# Side-chain substitutions in a minibinder against a DUF3363 protein

The target is a DUF3363 domain-containing protein from Hyphomicrobiales.

Target sequence: MPKDLPERLERTEIDRVGRQMAAVRGLSYTPSKPGEYVSGSLKDGINLASGRFAMLDDGIGFQLVPWQAALDLRIGQHISGVVRDGGGVDWSFARKPGLGL

The starting design was an 86-residue helical minibinder.

Starting sequence: SKIDLFKNALKAAGLTAKFPTAKKFAKEVEKILNDAKKNGDSKKKIKKKLKKSGDKAKKDLSKEKGASPADIDNFTIIASALIFMQ

The two are predicted to dock like this:
């Protein structure tokens, strides 16, 4: 049994949901791949039998990631991070305003 | 229109043909959006009403004869997409 089968199944499900959602919305879906950046305005979660997914809306289209507890107080915020190989995202939350960062 | 995209998605997923709950939800969404236009409801208020209506419809659909987990997920995706359009 491949070691990464659960992670590959999760990515496949996320992409299926994303493509179906794009077809409904008429919006561009961008897959979230391990090692790549994701960013956007965090929307409320989508609760499916397969799990809860977060939508990031970047004004051009959207990306989907698995929901993580760190997102619970961040809905409506613009967030970004790096997708992990094992699933999930290493989030980089907002810095202090006015410090040039 | 946004209403048309939403109705077409429900139809394409086979939900309105098979499930009275999905037909009822489509009509309720139309009423919510028409009333919101008439009353000048904010986006936040519209999203709240749509979420409340969609959650109830999802619950009803989960109890409906012949509704598979895939039907319920497809309904949830379509309802979520509608809310995000607002």

The site combined a target helix bearing Val17, Gln20, Met21, Val24 and Arg25 with strands bearing Ile46, Leu48 and Met55. The binder met this largely hydrophobic surface mainly through its fourth helix, from Asp73 to Met85.

Every structure and outcome here came from computation, and none from experiment. All substitutions were in the binder, and each mutant was compared with the reference, the best design up to that point.

## Aspartate 73 to glutamate

Changing aspartate 73 to glutamate was expected to reduce affinity. In the fourth helix, the aspartate had rested against target Leu48 and Ala49 and hydrogen-bonded to the Ala49 backbone, despite the like charge of target Glu13 nearby. The mutant had no reliable pose. Glutamate keeps the charge but reaches farther, perhaps too far for that bond.

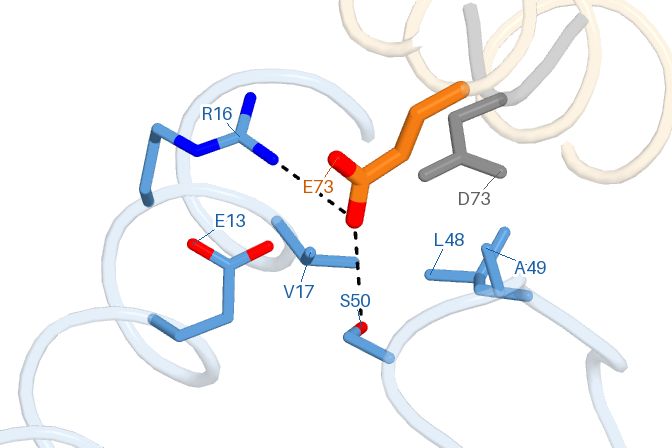
Aspartate 73 to glutamate near target Glu13, Leu48 and Ala49, with the old side chain gray, the new one orange and target residues blue. Here and below, any dashes link polar atoms that lie close in one sampled model; the text goes by what most predictions agree on, which may be fewer bonds.

## Aspartate 73 to methionine

Predicted binding was weaker with aspartate 73 changed to methionine, and the binding mode was again uncertain. Methionine removes the like charge near target Glu13 but is a poor hydrogen-bond partner. A short polar side chain probably mattered more here than relief from repulsion.

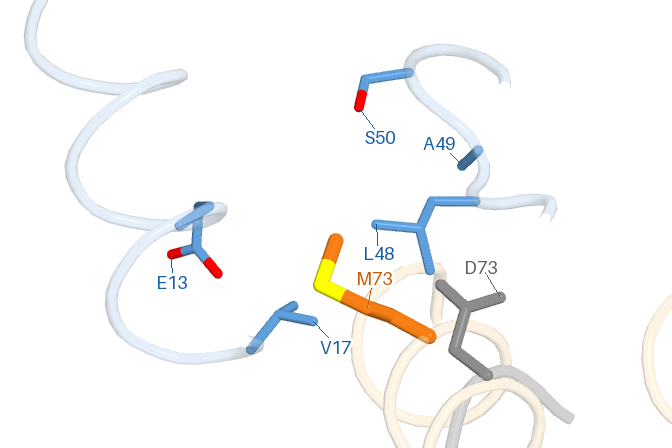
Aspartate 73 to methionine near target Glu13, Leu48 and Ala49.

## Alanine 81 to glutamate

Alanine 81 to glutamate was computed to be unfavorable. The alanine's methyl group had sat against target Met21 and Val24, and the mutant could not be placed with confidence. A larger, charged group plausibly suited this tight nonpolar spot poorly.

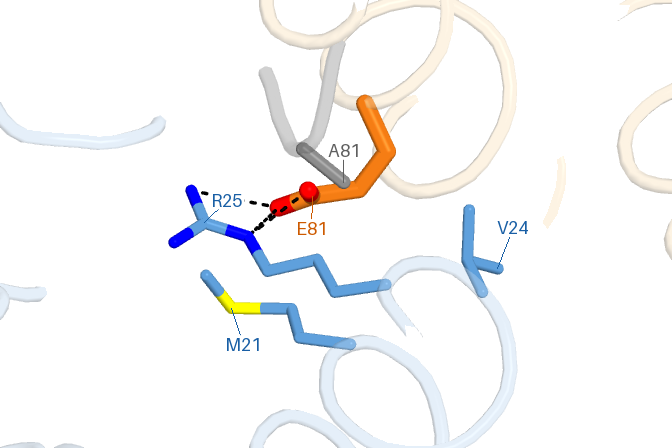
Alanine 81 to glutamate beside target Met21, Val24 and Arg25.

## Serine 80 to threonine

Serine 80 to threonine left predicted binding about the same. Both side chains touched target Ile46, which gained a contact with binder Thr76 and lost one with binder Phe84. The extra methyl group seemed only to redistribute packing, and the starting design remained the reference.

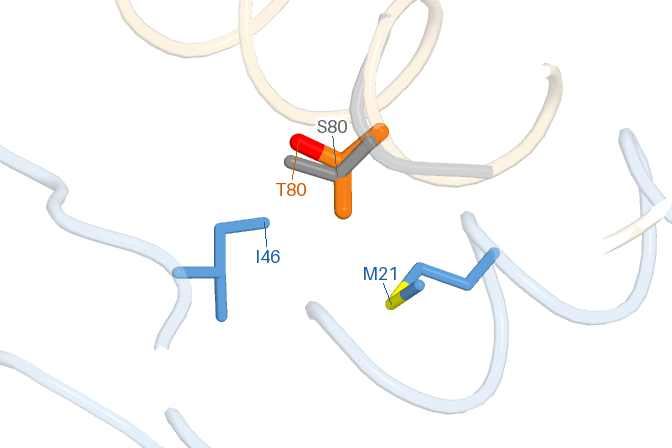
Serine 80 to threonine beside target Met21 and Ile46.

## Serine 80 to asparagine and alanine 81 to glycine

Combining serine 80 to asparagine with alanine 81 to glycine was expected to reduce affinity sharply. No dependable pose emerged. Asparagine may have been too polar for target Ile46, while glycine removes the methyl that met target Met21 and Val24 and tends to loosen helices. Either could have been responsible.

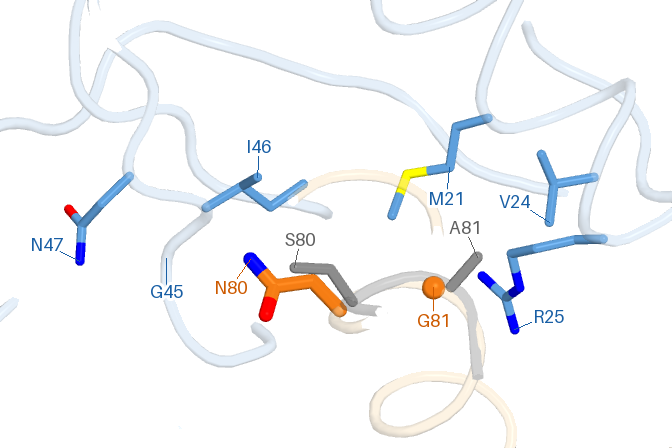
Serine 80 to asparagine and alanine 81 to glycine, laid onto the earlier pose near target Met21, Val24 and Ile46.

## Methionine 85 to phenylalanine

Methionine 85 to phenylalanine was expected to enhance affinity. At the end of the fourth helix, methionine had lain against target Val24 and Arg25. Phenylalanine instead reached target Leu27, Met55 and Phe62 and made a backbone hydrogen bond with Arg25, suggesting that its rigid ring filled a hydrophobic patch the methionine had missed. Binder Lys2 and Leu5 also approached target Arg25. This mutant became the reference.

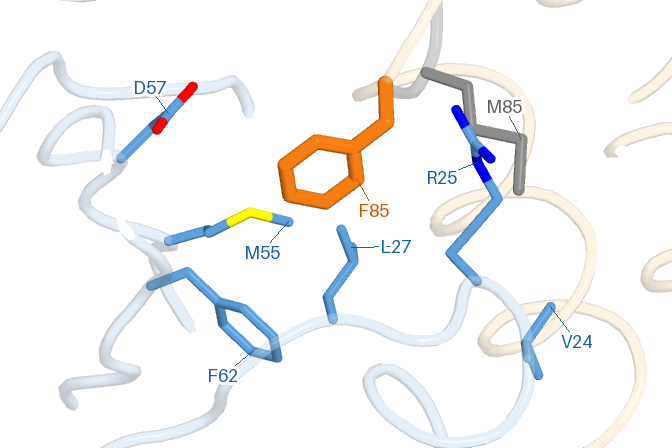
Methionine 85 to phenylalanine among target Arg25, Leu27, Met55 and Phe62.

## Alanine 9 to methionine

With alanine 9 changed to methionine, the design came out far behind in the prediction. This first-helix position had touched target Val24, and methionine extended the contact to target Ala23. Nothing in the contacts explained the drop, so added packing was no guarantee of improvement.

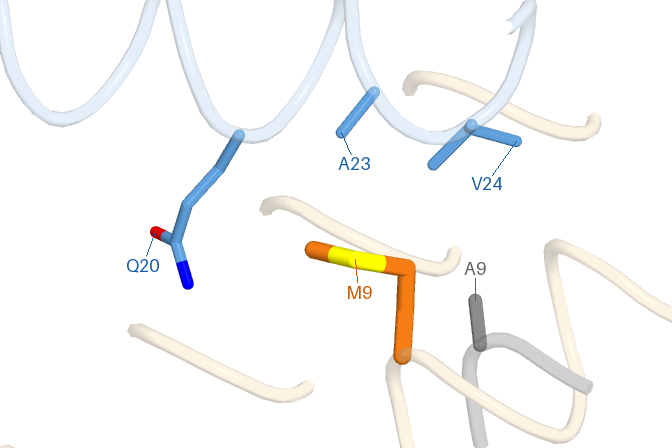
Alanine 9 to methionine beside target Gln20, Ala23 and Val24.

## Leucine 5 to phenylalanine and aspartate 73 to phenylalanine

Leucine 5 to phenylalanine together with aspartate 73 to phenylalanine was computed to be strongly unfavorable. The leucine had leaned on target Arg25, and the aspartate had bonded to the backbone of target Ala49. The mutant's placement was unreliable. Losing that bond would fit the earlier results at position 73, but either ring might have caused crowding.

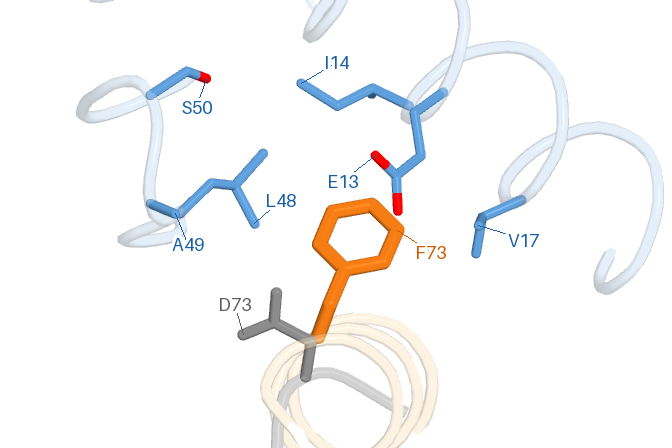
Aspartate 73 to phenylalanine near target Glu13, Val17, Leu48 and Ala49.

## Leucine 5 to glycine

Leucine 5 to glycine was expected to give a stronger binder. Leucine's contact with target Arg25 disappeared, and the glycine only grazed target Val24. The contacts offered no clear reason for the gain, although removing bulk may have let the first helix settle more comfortably. Gly5 joined Phe85 in the new reference.

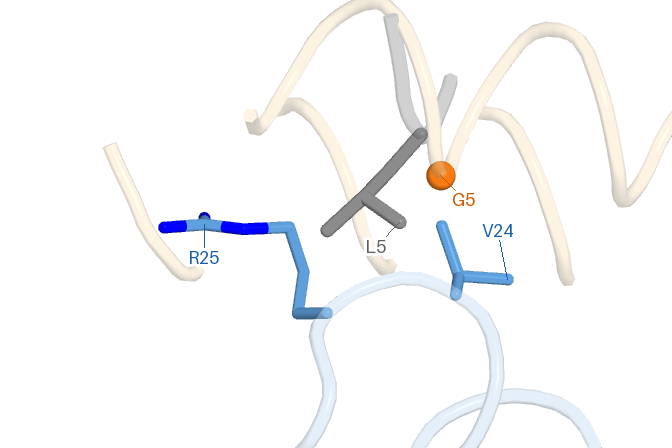
Leucine 5 to glycine beside target Val24 and Arg25.

## Lysine 2 to tryptophan

Changing lysine 2 to tryptophan weakened predicted binding. In the binder's opening loop, lysine had lain against target Arg25 despite their shared positive charge. Tryptophan kept the contact and removed the repulsion, which looked helpful, so the contacts left this result unexplained.

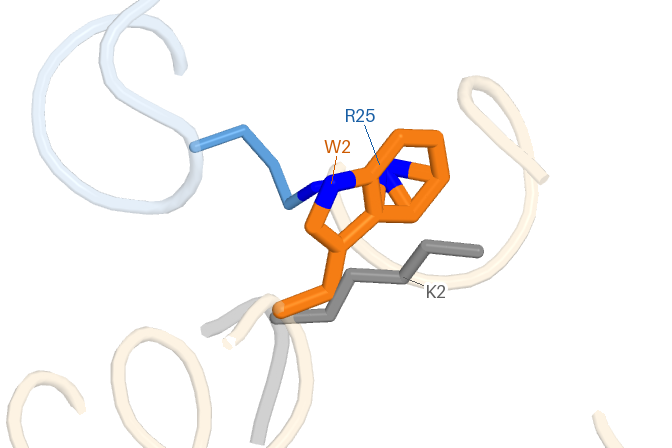
Lysine 2 to tryptophan beside target Arg25.

## Lysine 58 to methionine and isoleucine 78 to arginine

The mutant carrying lysine 58 to methionine and isoleucine 78 to arginine came out behind in the prediction. From the third helix, lysine had hydrogen-bonded to the backbone of target Asn47, whereas methionine made no lasting contact. Arginine still touched target Val24, as isoleucine had, but brought charge to a nonpolar neighbor. Either change could have cost something.

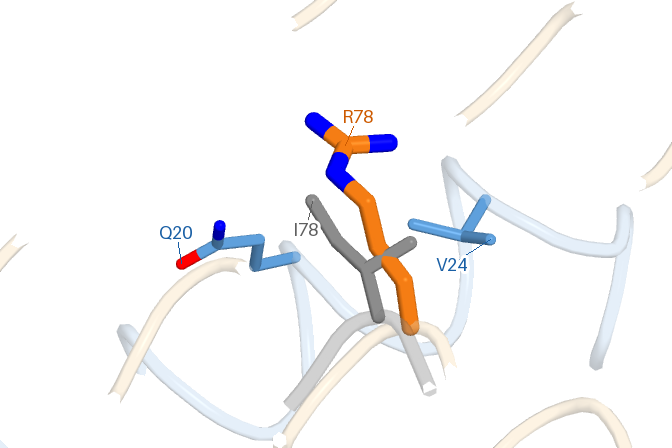
Isoleucine 78 to arginine beside target Gln20 and Val24.

## Alanine 9 to glutamate and serine 80 to threonine

Predicted binding was much stronger when alanine 9 to glutamate was paired with serine 80 to threonine. Glutamate added target Ala23 to the existing Val24 contact, and threonine packed against target Ile46, which serine had by then only brushed. New hydrogen bonds joined the backbones of binder Phe6 and target Val24, and linked binder Asp73 to the backbone of target Ser50, although binder Lys58 lost its bond.

Threonine alone had made little difference in the starting design, which hinted at a role for glutamate or for the combination. Both substitutions were carried into the reference.

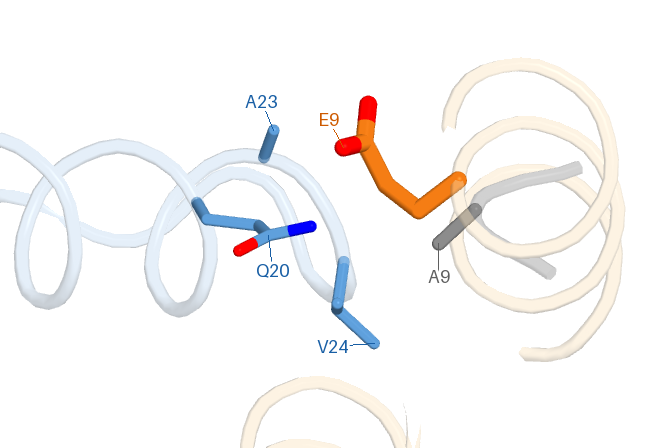
Alanine 9 to glutamate beside target Gln20, Ala23 and Val24.

## Alanine 81 to isoleucine

Alanine 81 to isoleucine was expected to yield a far weaker binder. Isoleucine retained target Met21 and Val24 and added Gln20, but the pose shifted. Binder Phe6 lost its backbone bond, and binder Lys2 left target Arg25. Even a hydrophobic side chain was apparently too large here.

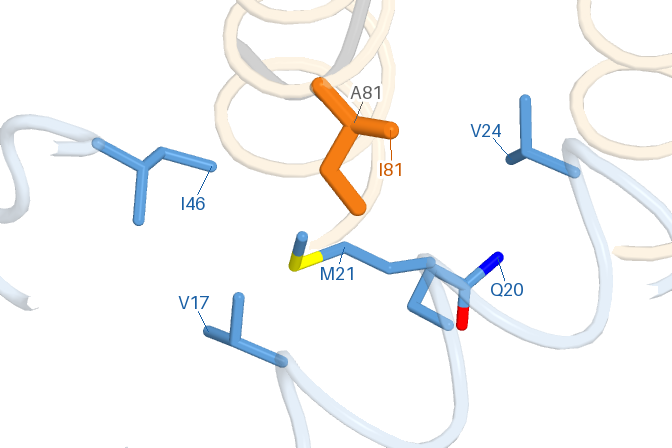
Alanine 81 to isoleucine near target Gln20, Met21 and Val24, with the old binder laid onto the new pose.

## Phenylalanine 85 to tyrosine

Phenylalanine 85 to tyrosine was computed to be highly unfavorable. The ring still met target Arg25 and Leu27, and the backbone hydrogen bond survived, but it traded target Phe62 for Met55. The added hydroxyl may have been hard to accommodate in this nonpolar patch.

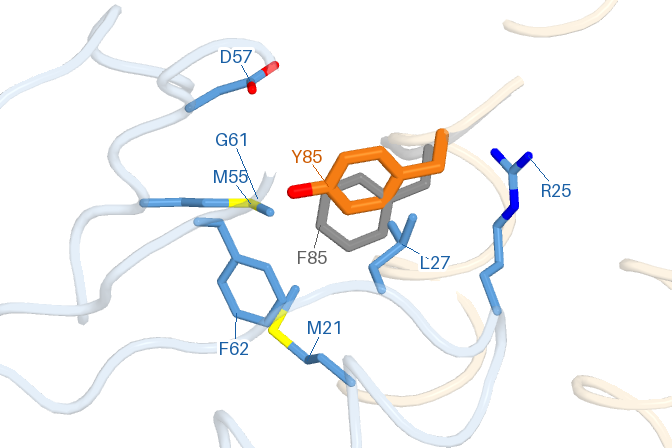
Phenylalanine 85 to tyrosine among target Arg25, Leu27, Met55 and Phe62.

## Glutamine 86 to arginine

Glutamine 86 to arginine was expected to lower affinity. The binder's terminal glutamine had hardly reached target Arg25, while arginine formed a salt bridge with target Asp57. However, the backbone bond between binder Phe6 and target Val24 was lost. A salt bridge at a chain end is often worth little and may not have compensated.

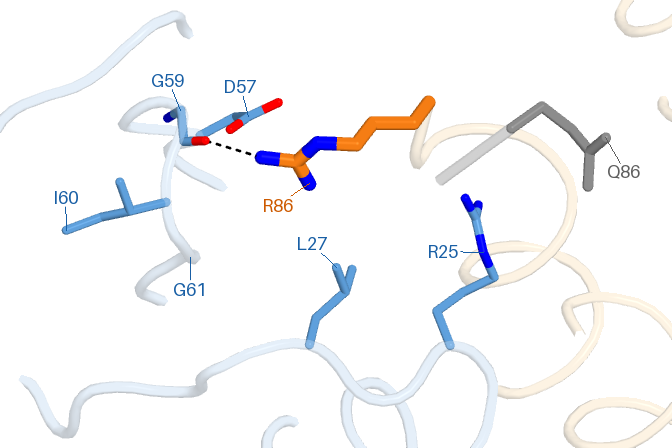
Glutamine 86 to arginine near target Arg25, Leu27 and Asp57.

## Phenylalanine 85 to methionine

Returning phenylalanine 85 to methionine put the design behind in the prediction. Methionine touched target Val24, Arg25 and Leu27 but gave up Phe62 and the backbone bond with Arg25. Binder Phe84 picked up target Leu27 and Phe62, while binder Phe6 lost its bond. The preference for phenylalanine thus held in a second background.

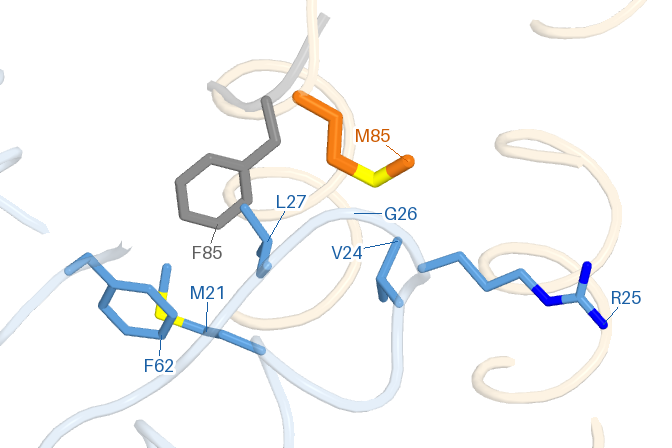
Phenylalanine 85 to methionine among target Val24, Arg25, Leu27 and Phe62.

## Lysine 2 to tryptophan and glycine 5 to isoleucine

Lysine 2 to tryptophan plus glycine 5 to isoleucine made predicted binding much weaker. Tryptophan kept lysine's contact with target Arg25, while isoleucine, like glycine, scarcely touched the target. Binder Phe6 lost its backbone bond, and binder Ile78 lost target Gln20. Bulk at position 5 may have interfered, but tryptophan had already been unfavorable alone.

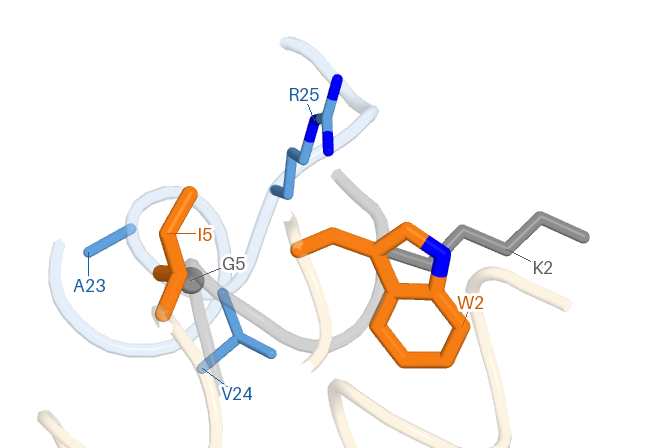
Lysine 2 to tryptophan and glycine 5 to isoleucine near target Ala23, Val24 and Arg25.

## Glutamate 9 to glutamine

Glutamate 9 to glutamine was computed to be unfavorable. Both residues lay against target Ala23 and Val24, but binder Asn74 lost a hydrogen bond to target Arg16, and binder Ile78 parted from target Gln20. Since methionine had also fared poorly here, negative charge probably mattered more than reach, although no salt bridge to the target was seen.

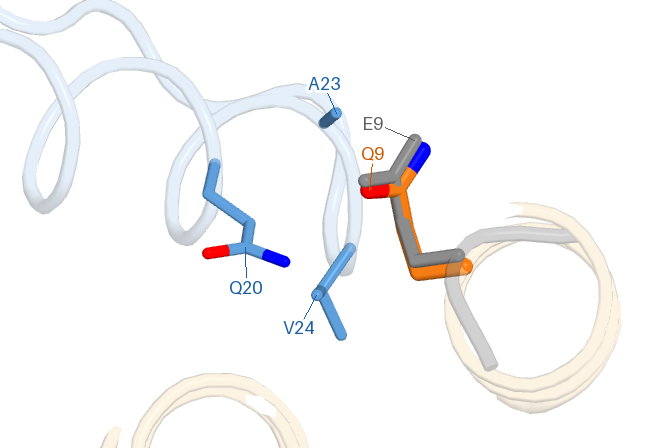
Glutamate 9 to glutamine beside target Gln20, Ala23 and Val24.

## Phenylalanine 6 to tyrosine and alanine 81 to asparagine

Phenylalanine 6 to tyrosine with alanine 81 to asparagine was expected to reduce affinity greatly. Tyrosine lost the backbone bond to target Val24 and only skimmed target Arg25. Asparagine hydrogen-bonded to the backbone of target Met21 but gave up alanine's Val24 contact. The result fitted a size limit at position 81, though the two effects could not be separated.

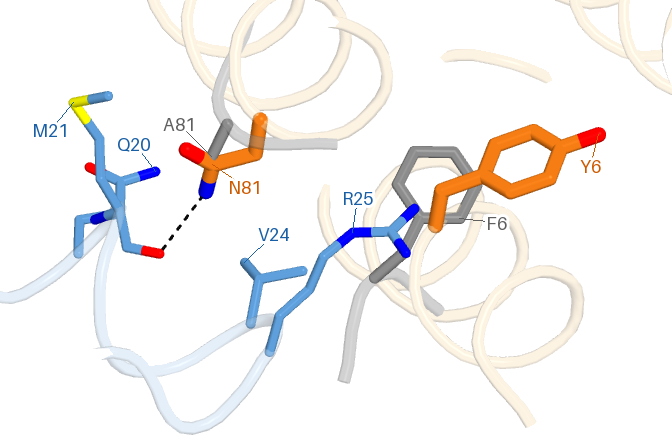
Phenylalanine 6 to tyrosine and alanine 81 to asparagine near target Met21, Val24 and Arg25.

## The final design

The best design combined leucine 5 to glycine, alanine 9 to glutamate, serine 80 to threonine and methionine 85 to phenylalanine. It was expected to be a far stronger binder than the starting design, and its interface was predicted with confidence.

Final sequence: SKIDGFKNELKAAGLTAKFPTAKKFAKEVEKILNDAKKNGDSKKKIKKKLKKSGDKAKKDLSKEKGASPADIDNFTIIATALIFFQ

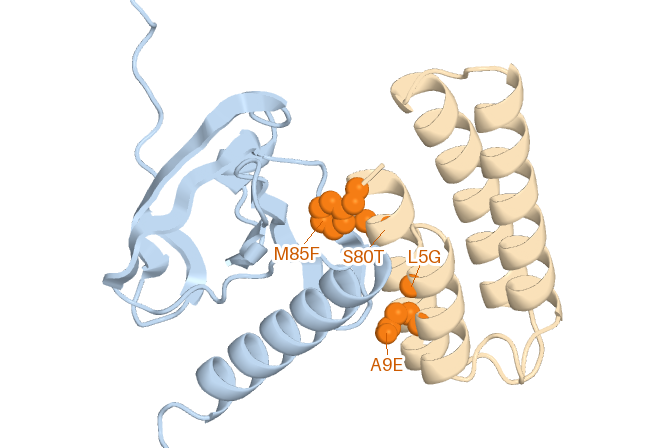
The final complex, with the target pale blue, the binder pale orange and side chains that differ from the start as orange spheres.

## What the target wants from a binder

The predictions favored a closely fitted, mostly nonpolar fourth helix. Binder Thr76, Ile77, Ile78, Thr80 and Phe84 covered the surface from target Val17 and Val24 across to Ile46, Leu48 and Met55. The clearest preferences were for alanine at binder position 81, against target Met21 and Val24, and phenylalanine at 85, against target Leu27 and Phe62. At the helix's other end, the short Asp73 bonded to the backbone of target Ala49 and Ser50, and binder Asn74 bonded to target Arg16.

In the first helix, the predictions favored glycine at position 5 and glutamate at 9, in designs where binder Phe6 kept its backbone bond to target Val24. They disfavored larger side chains at 81, longer or nonpolar ones at 73, tyrosine at 85, tryptophan at 2, arginine at 86, and methionine or glutamine at 9. An extra contact or salt bridge generally did not help when existing interactions were lost along with it.